Substitutions in a minibinder against a cytokinin riboside 5'-monophosphate phosphoribohydrolase

Target, the Planctomycetota enzyme: MASICVFCGSRSGSDAIHVGAATALGRILALRGDTLIYGGGSTGLMGAIADEMLRHGADVVGVIPEALANVELMHTGVSDMRVVPNMHVRKATMHELADAYIALPGGFGTMEELFEVLCWAQLKFHAAPIAVLNPDGYYDGLITLINSMISEQFLDPVYRRLLTAASSADELEAWLHAQFAPSEEIP

Starting binder, 69 residues: SERLERARRRRRVKFQAKQLLLKLYVDDKLSGEEALRRALQYIKEQGVDDPPMVNNIKAYERQVVALQQ

The site is contacted mainly by binder helices 1 and 3. Helix 1 runs past the target's Asp80, Arg82, Leu97 and Asp99, while helix 3 lies against its Lys124–Pro129 loop, Arg161 and the Gln179–Ser183 stretch. All structures and binding changes are computed predictions, unconfirmed by measurement. Each mutant is built on and compared with the baseline, the best design up to that point.

E33R/K58R/Q63R is predicted to tighten the binder's hold on the target. Gln63 hydrogen-bonds to the target backbone at Gln179, and Arg63 adds a bond at Ala127 while staying against Pro129. Arginine suits exposed backbone because it offers several donors to carbonyl oxygens. Neither Arg33 nor Arg58 makes a lasting contact, so position 63 is a plausible but unisolated source of the gain. This mutant becomes the baseline.

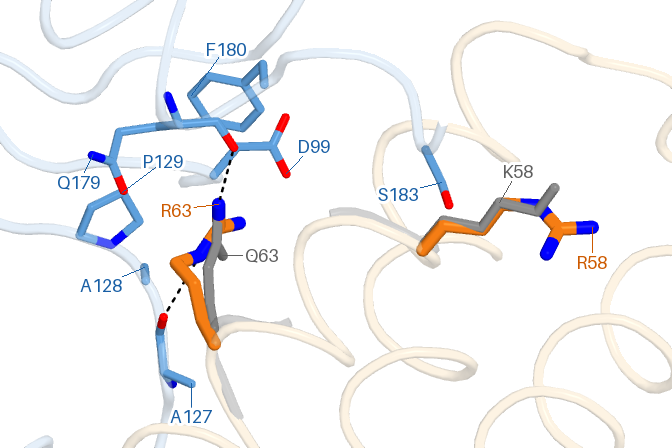
Q63R and K58R near target Ala127, Pro129, Gln179 and Ser183, with old side chains in gray, new ones in orange and target residues in blue. Throughout, dashed lines are the polar contacts of just the one model drawn; the description keeps to bonds found in a majority of the models.

Introducing N56Q gives a large decline in predicted binding. Asn56 hydrogen-bonds to target Asp99, whereas glutamine, one methylene longer, bonds to the backbone of target Met1. The longer side chain may fit this space poorly.

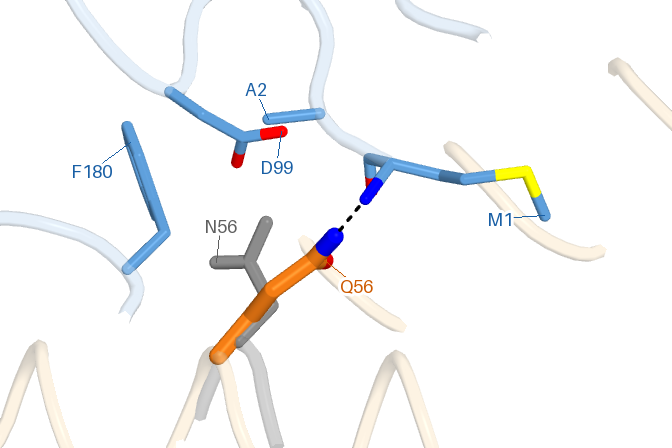
N56Q with target Met1, Ala2, Asp99 and Phe180.

Relative to the baseline, N56R sharply lowers predicted affinity. Arg56 replaces the hydrogen bond to target Asp99 with a salt bridge and also reaches Met1 and Ala2. Complementary charge is evidently not enough, and length may again be the difficulty.

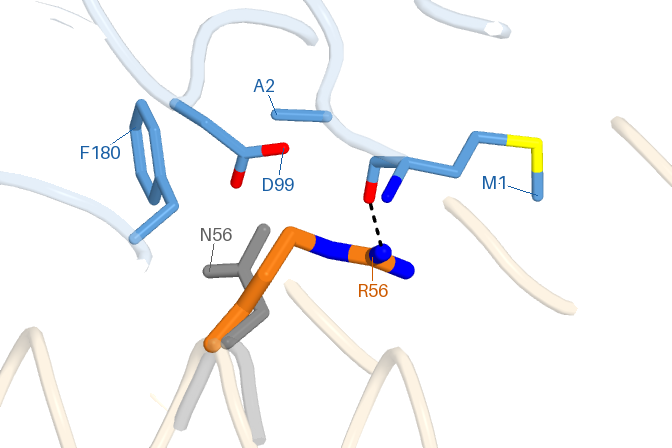
N56R with target Met1, Ala2, Asp99 and Phe180.

If K14R/F15M/L67M is introduced, the computed result is severe impairment. Arg14 keeps the salt bridge to target Asp99 and bonds to Ser3, Met15 extends its contact from Glu96 through Asp99, and Met67 touches Lys124 as well as Ala127. Binder Asn56 loses its bond to Asp99, but the otherwise broader contacts do not readily explain so large a loss.

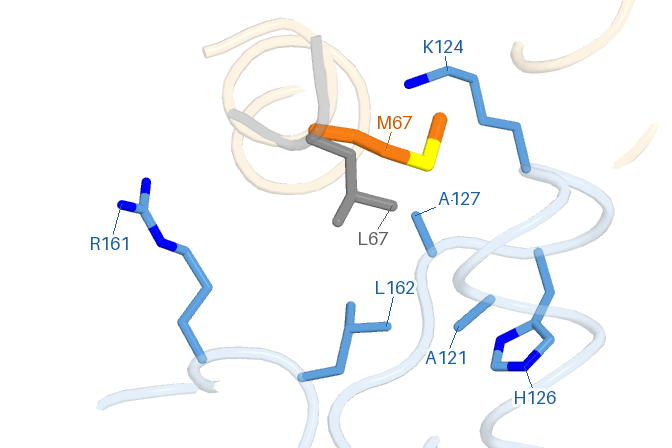
L67M near target Lys124, Ala127, Arg161 and Leu162.

The R11F mutant is predicted to bind the target better. Arg11 forms a salt bridge with target Asp80 but sits near the like charge of Arg82 and against nonpolar Leu97. Phe11 instead rests on Ser3, Ile37, Val61 and Leu97, and binder Lys14 regains a hydrogen bond to Ser3 that it had in the starting design. Covering this largely hydrophobic patch and removing the repulsion apparently outweigh the salt bridge. R11F is carried forward.

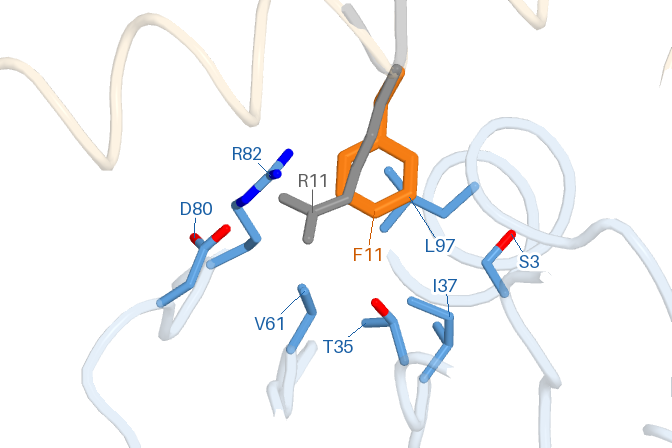
R11F with target Ser3, Ile37, Val61, Asp80, Arg82 and Leu97.

K14I leaves the modelled hold on the target much looser. Lys14 bonds to target Ser3 and both lies against and pairs with Asp99. Isoleucine, with no charge or side-chain donor, only grazes Asp99, and binder Phe11 loses contact with Ser3 and Ile37. The lysine thus seems to provide a polar anchor that also helps seat the ring.

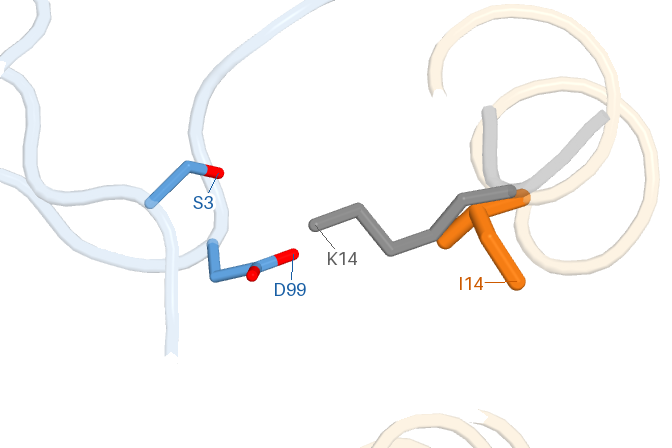
K14I with target Ser3 and Asp99.

Introducing L36E/R62K/R63K brings a steep fall in predicted binding. The complex cannot be placed reliably, so the new contacts are unknown. In the baseline, Arg62 bonds to target Ser183 and the Ala181 backbone, and Arg63 to the Ala127 and Gln179 backbone. Lysine keeps the charge but may not reproduce these bonds. Alternatively, a charge replacing Leu36, which has no stable target contact, could disturb the binder's fold.

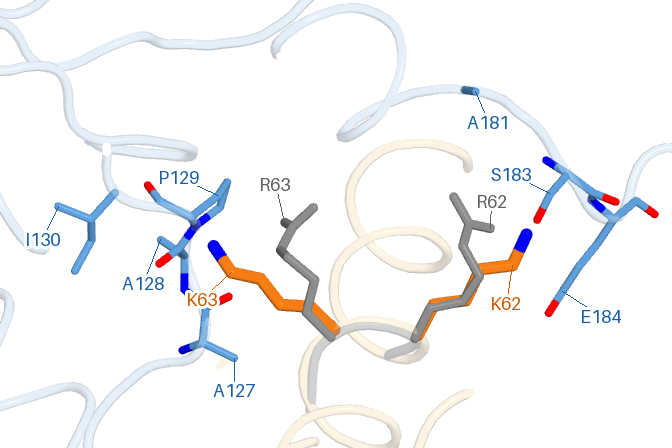
R62K and R63K laid onto the earlier design's pose, near target Ala127, Pro129, Ala181 and Ser183.

Against the baseline, R63N/A66S/Q69K lowers predicted affinity. Asn63 keeps the bond to target Ala127 but no longer reaches Gln179 or Pro129. Ser66 lacks the backbone bond that Ala66 makes to target Arg161, and Lys69 loses a marginal contact with the same residue. These losses at the end of helix 3 could together account for the decline.

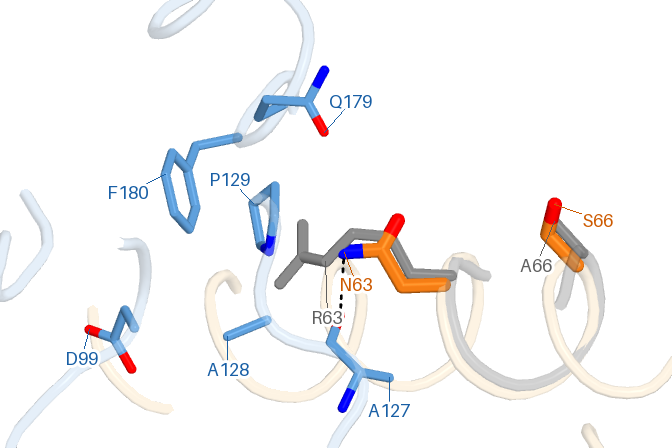
R63N and A66S with target Ala127, Pro129, Gln179 and Phe180.

With R3E/R8Y/Q19E, the prediction is a major impairment. No dependable binding arrangement emerges. In the baseline, Arg8 pairs with target Asp80 and lies against Arg82, while Arg3 and Gln19 only brush Asp59 and Phe125. The substitutions make helix 1 considerably more negative, which may be unfavorable beside the target's aspartates.

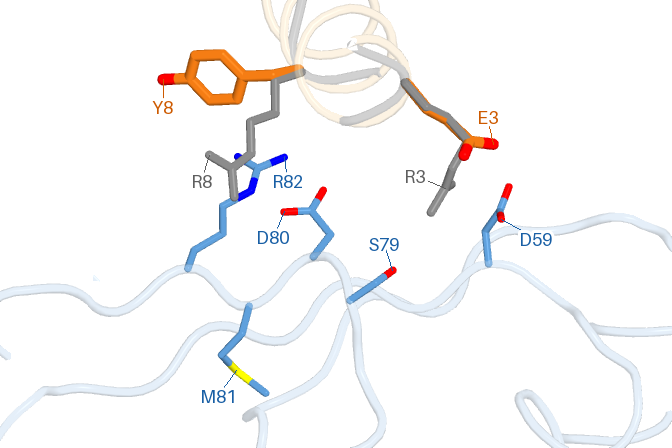
R8Y and R3E laid onto the earlier design's pose, near target Asp59, Asp80 and Arg82.

The N56H mutant is expected to bind less well. In this baseline Asn56 bonds to target Asp99 and the Met1 backbone and touches Phe180. His56 lies against Ala2 and Phe180 with neither bond, and binder Lys14 loses its bond to Ser3. This is consistent with a space that accommodates larger side chains poorly.

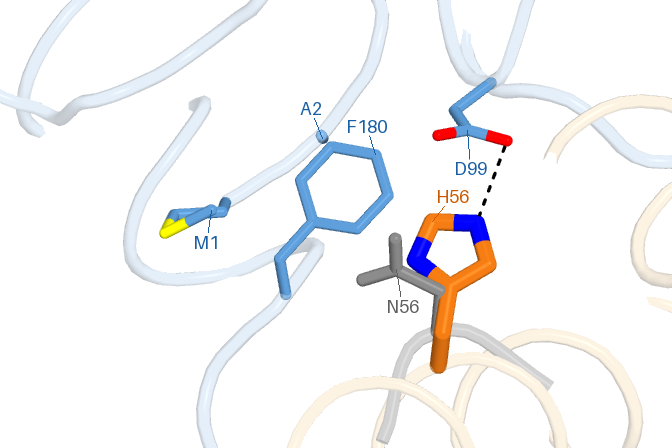
N56H with target Met1, Ala2, Asp99 and Phe180.

R8N/P52M/Q69M makes the predicted hold on the target tighter. Asn8 gives up the salt bridge to target Asp80 but turns a like-charge approach to Arg82 into a hydrogen bond. Met52 touches target Met1, as proline does. Where Gln69 only skims target Arg161, Met69 lies against Lys124 and Ala127 and bonds to Lys124 through its backbone. Elsewhere, binder Leu22 and Leu67 gain contacts with His126 and Arg161, while Phe11 loses Ile37 and Val61 and Gln68 loses Lys124. Reduced repulsion and better packing on the loop may both contribute. All three substitutions enter the baseline.

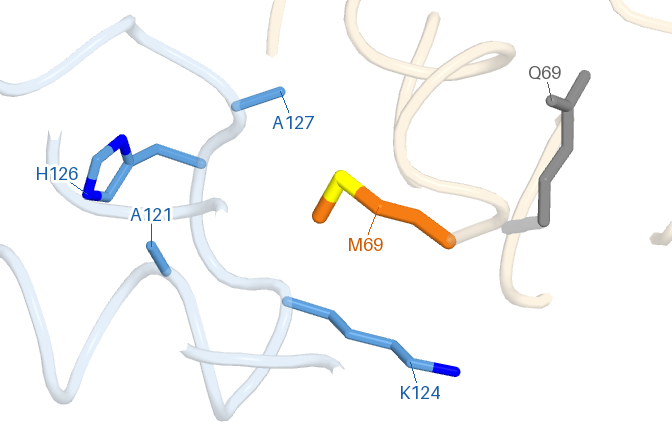
Q69M near target Lys124 and Ala127, with the old binder laid onto the new pose.

Introducing L4F produces essentially no shift in predicted binding. Leu4 rests on target Asp80, and the ring adds Ser79. Extra nonpolar area probably earns little on this polar loop, and Leu4 is retained.

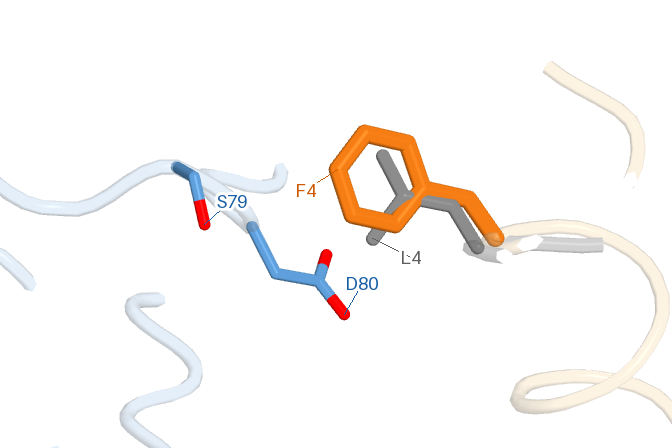
L4F with target Ser79 and Asp80.

L4K keeps computed affinity at about the baseline level. Lys4 preserves leucine's contact with target Asp80 and adds a hydrogen bond to the Ser79 backbone. At the rim of the interface, such a bond may merely replace one to water. Leu4 again stays.

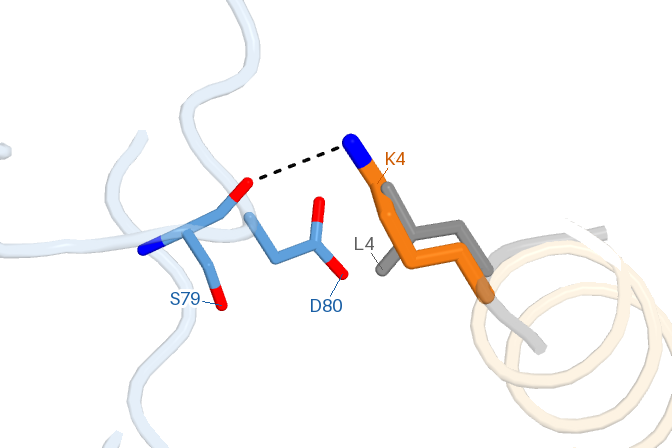
L4K with target Ser79 and Asp80.

If N56V is introduced, little change in binding is predicted. Val56 trades the hydrogen bond to target Asp99 for contact with Ala2. Binder Phe11, Lys18 and Met69 gain contacts with Val61, Ala98 and His126, respectively, while Asn55 loses Pro182. The Asp99 bond therefore appears replaceable, at least in this baseline, and compact size best distinguishes asparagine and valine from glutamine, arginine and histidine. Asn56 is retained.

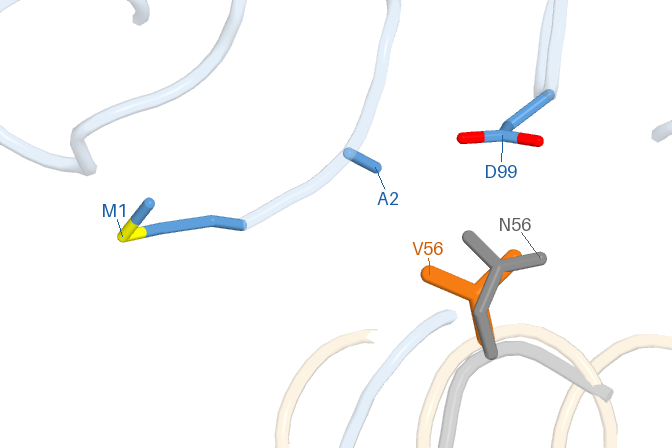
N56V with target Met1, Ala2 and Asp99.

The V26N/Y60E/L67F mutant is predicted to bind more weakly. Asn26 sits closer against target Lys124 than valine does, and Glu60 keeps tyrosine's contacts with Ala127. Phe67 retains Leu162 and the backbone bond to Arg161 but shifts its packing from Ala127 and Arg161 to Lys124 and Tyr159. Binder Met69 loses its contacts with Lys124 and Ala127, perhaps displaced by the ring, although no substitution is tested alone.

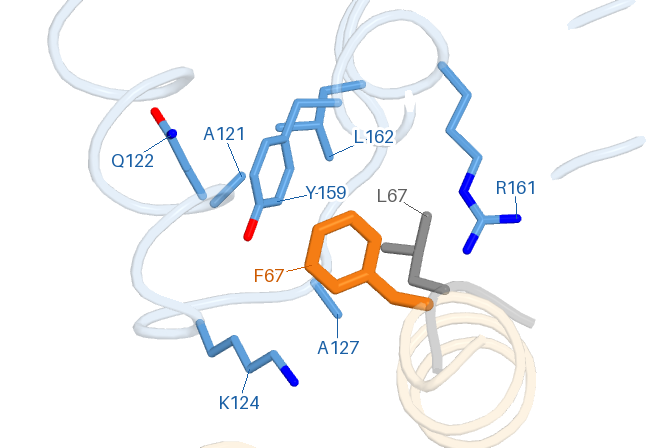
L67F with target Lys124, Ala127, Tyr159, Arg161 and Leu162.

K18Y/N55W/L67E greatly loosens the expected hold on the target. The binder's placement is too uncertain to assign contacts. Tyrosine cannot reproduce the salt bridge from Lys18 to target Asp99, and tryptophan adds bulk where Asn55 meets target Phe180 and Pro182. Glutamate puts a charge where Leu67 covers target Ala127 and Leu162. Any of these could be responsible.

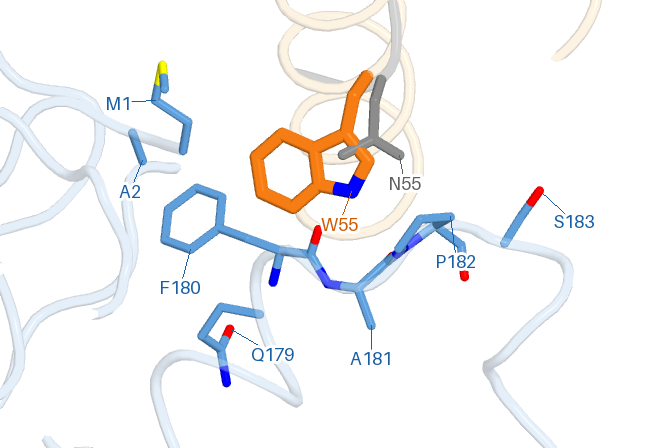
N55W laid onto the earlier design's pose, near target Phe180, Ala181 and Pro182.

Introducing F15P/N55Y/A59V causes a large drop in predicted binding. Pro15 keeps phenylalanine's contact with target Glu96 but loses His95. Tyr55 preserves the bond to the target's Phe180 backbone and broadens packing across Phe180–Pro182, and Val59 touches Phe180 as alanine does. The contacts hardly explain the loss. Proline, lacking a backbone NH, may destabilize helix 1.

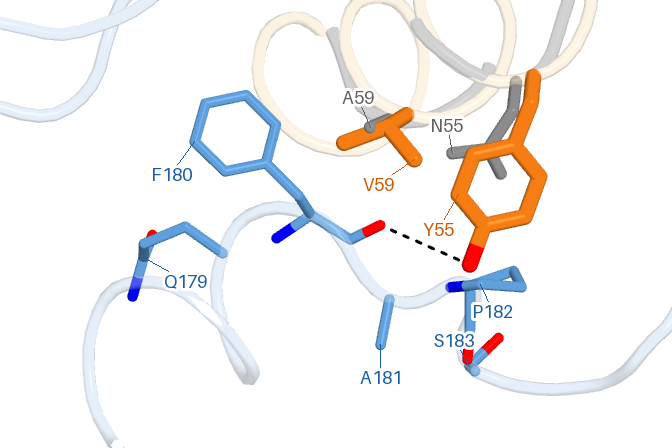
N55Y and A59V with target Phe180, Ala181 and Pro182.

The best design overall is R8N/R11F/E33R/P52M/K58R/Q63R/Q69M. It is predicted to bind far better than the starting binder, with a confidently modelled interface.

Final binder: SERLERANRRFRVKFQAKQLLLKLYVDDKLSGREALRRALQYIKEQGVDDPMMVNNIRAYERRVVALQM

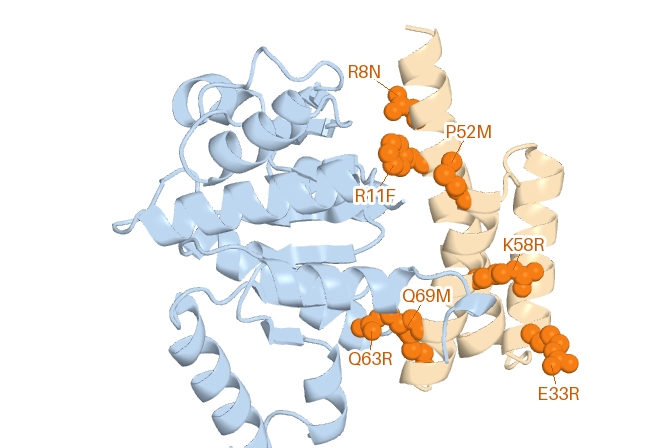
The final complex, with the target in pale blue, the binder in pale orange and side chains that differ from the start as orange spheres.

On helix 1, the predictions favor an aromatic side chain at binder position 11, over the hydrophobic patch around target Leu97, and lysine at 14, beside Ser3 and Asp99. Single substitutions support both choices. On helix 3, they favor a compact residue at 56, either asparagine or valine. Position 4 accepts leucine, phenylalanine or lysine about equally.

With less certainty, because the evidence comes from combined substitutions, they favor a neutral hydrogen-bonding residue at 8 facing target Arg82, phenylalanine at 15 against His95 and Glu96, and lysine at 18 paired with Asp99. The same caution applies to arginines at 62 and 63 bonding to the target backbone, and to leucine at 67 and methionine at 69 packed around target Ala127.

The predictions argue against larger side chains at 56, a nonpolar residue at 14 and, more tentatively, positive charge beside target Arg82, added acidic residues on helix 1 or a proline within it. An added salt bridge or broader packing does not by itself ensure better predicted binding at this site.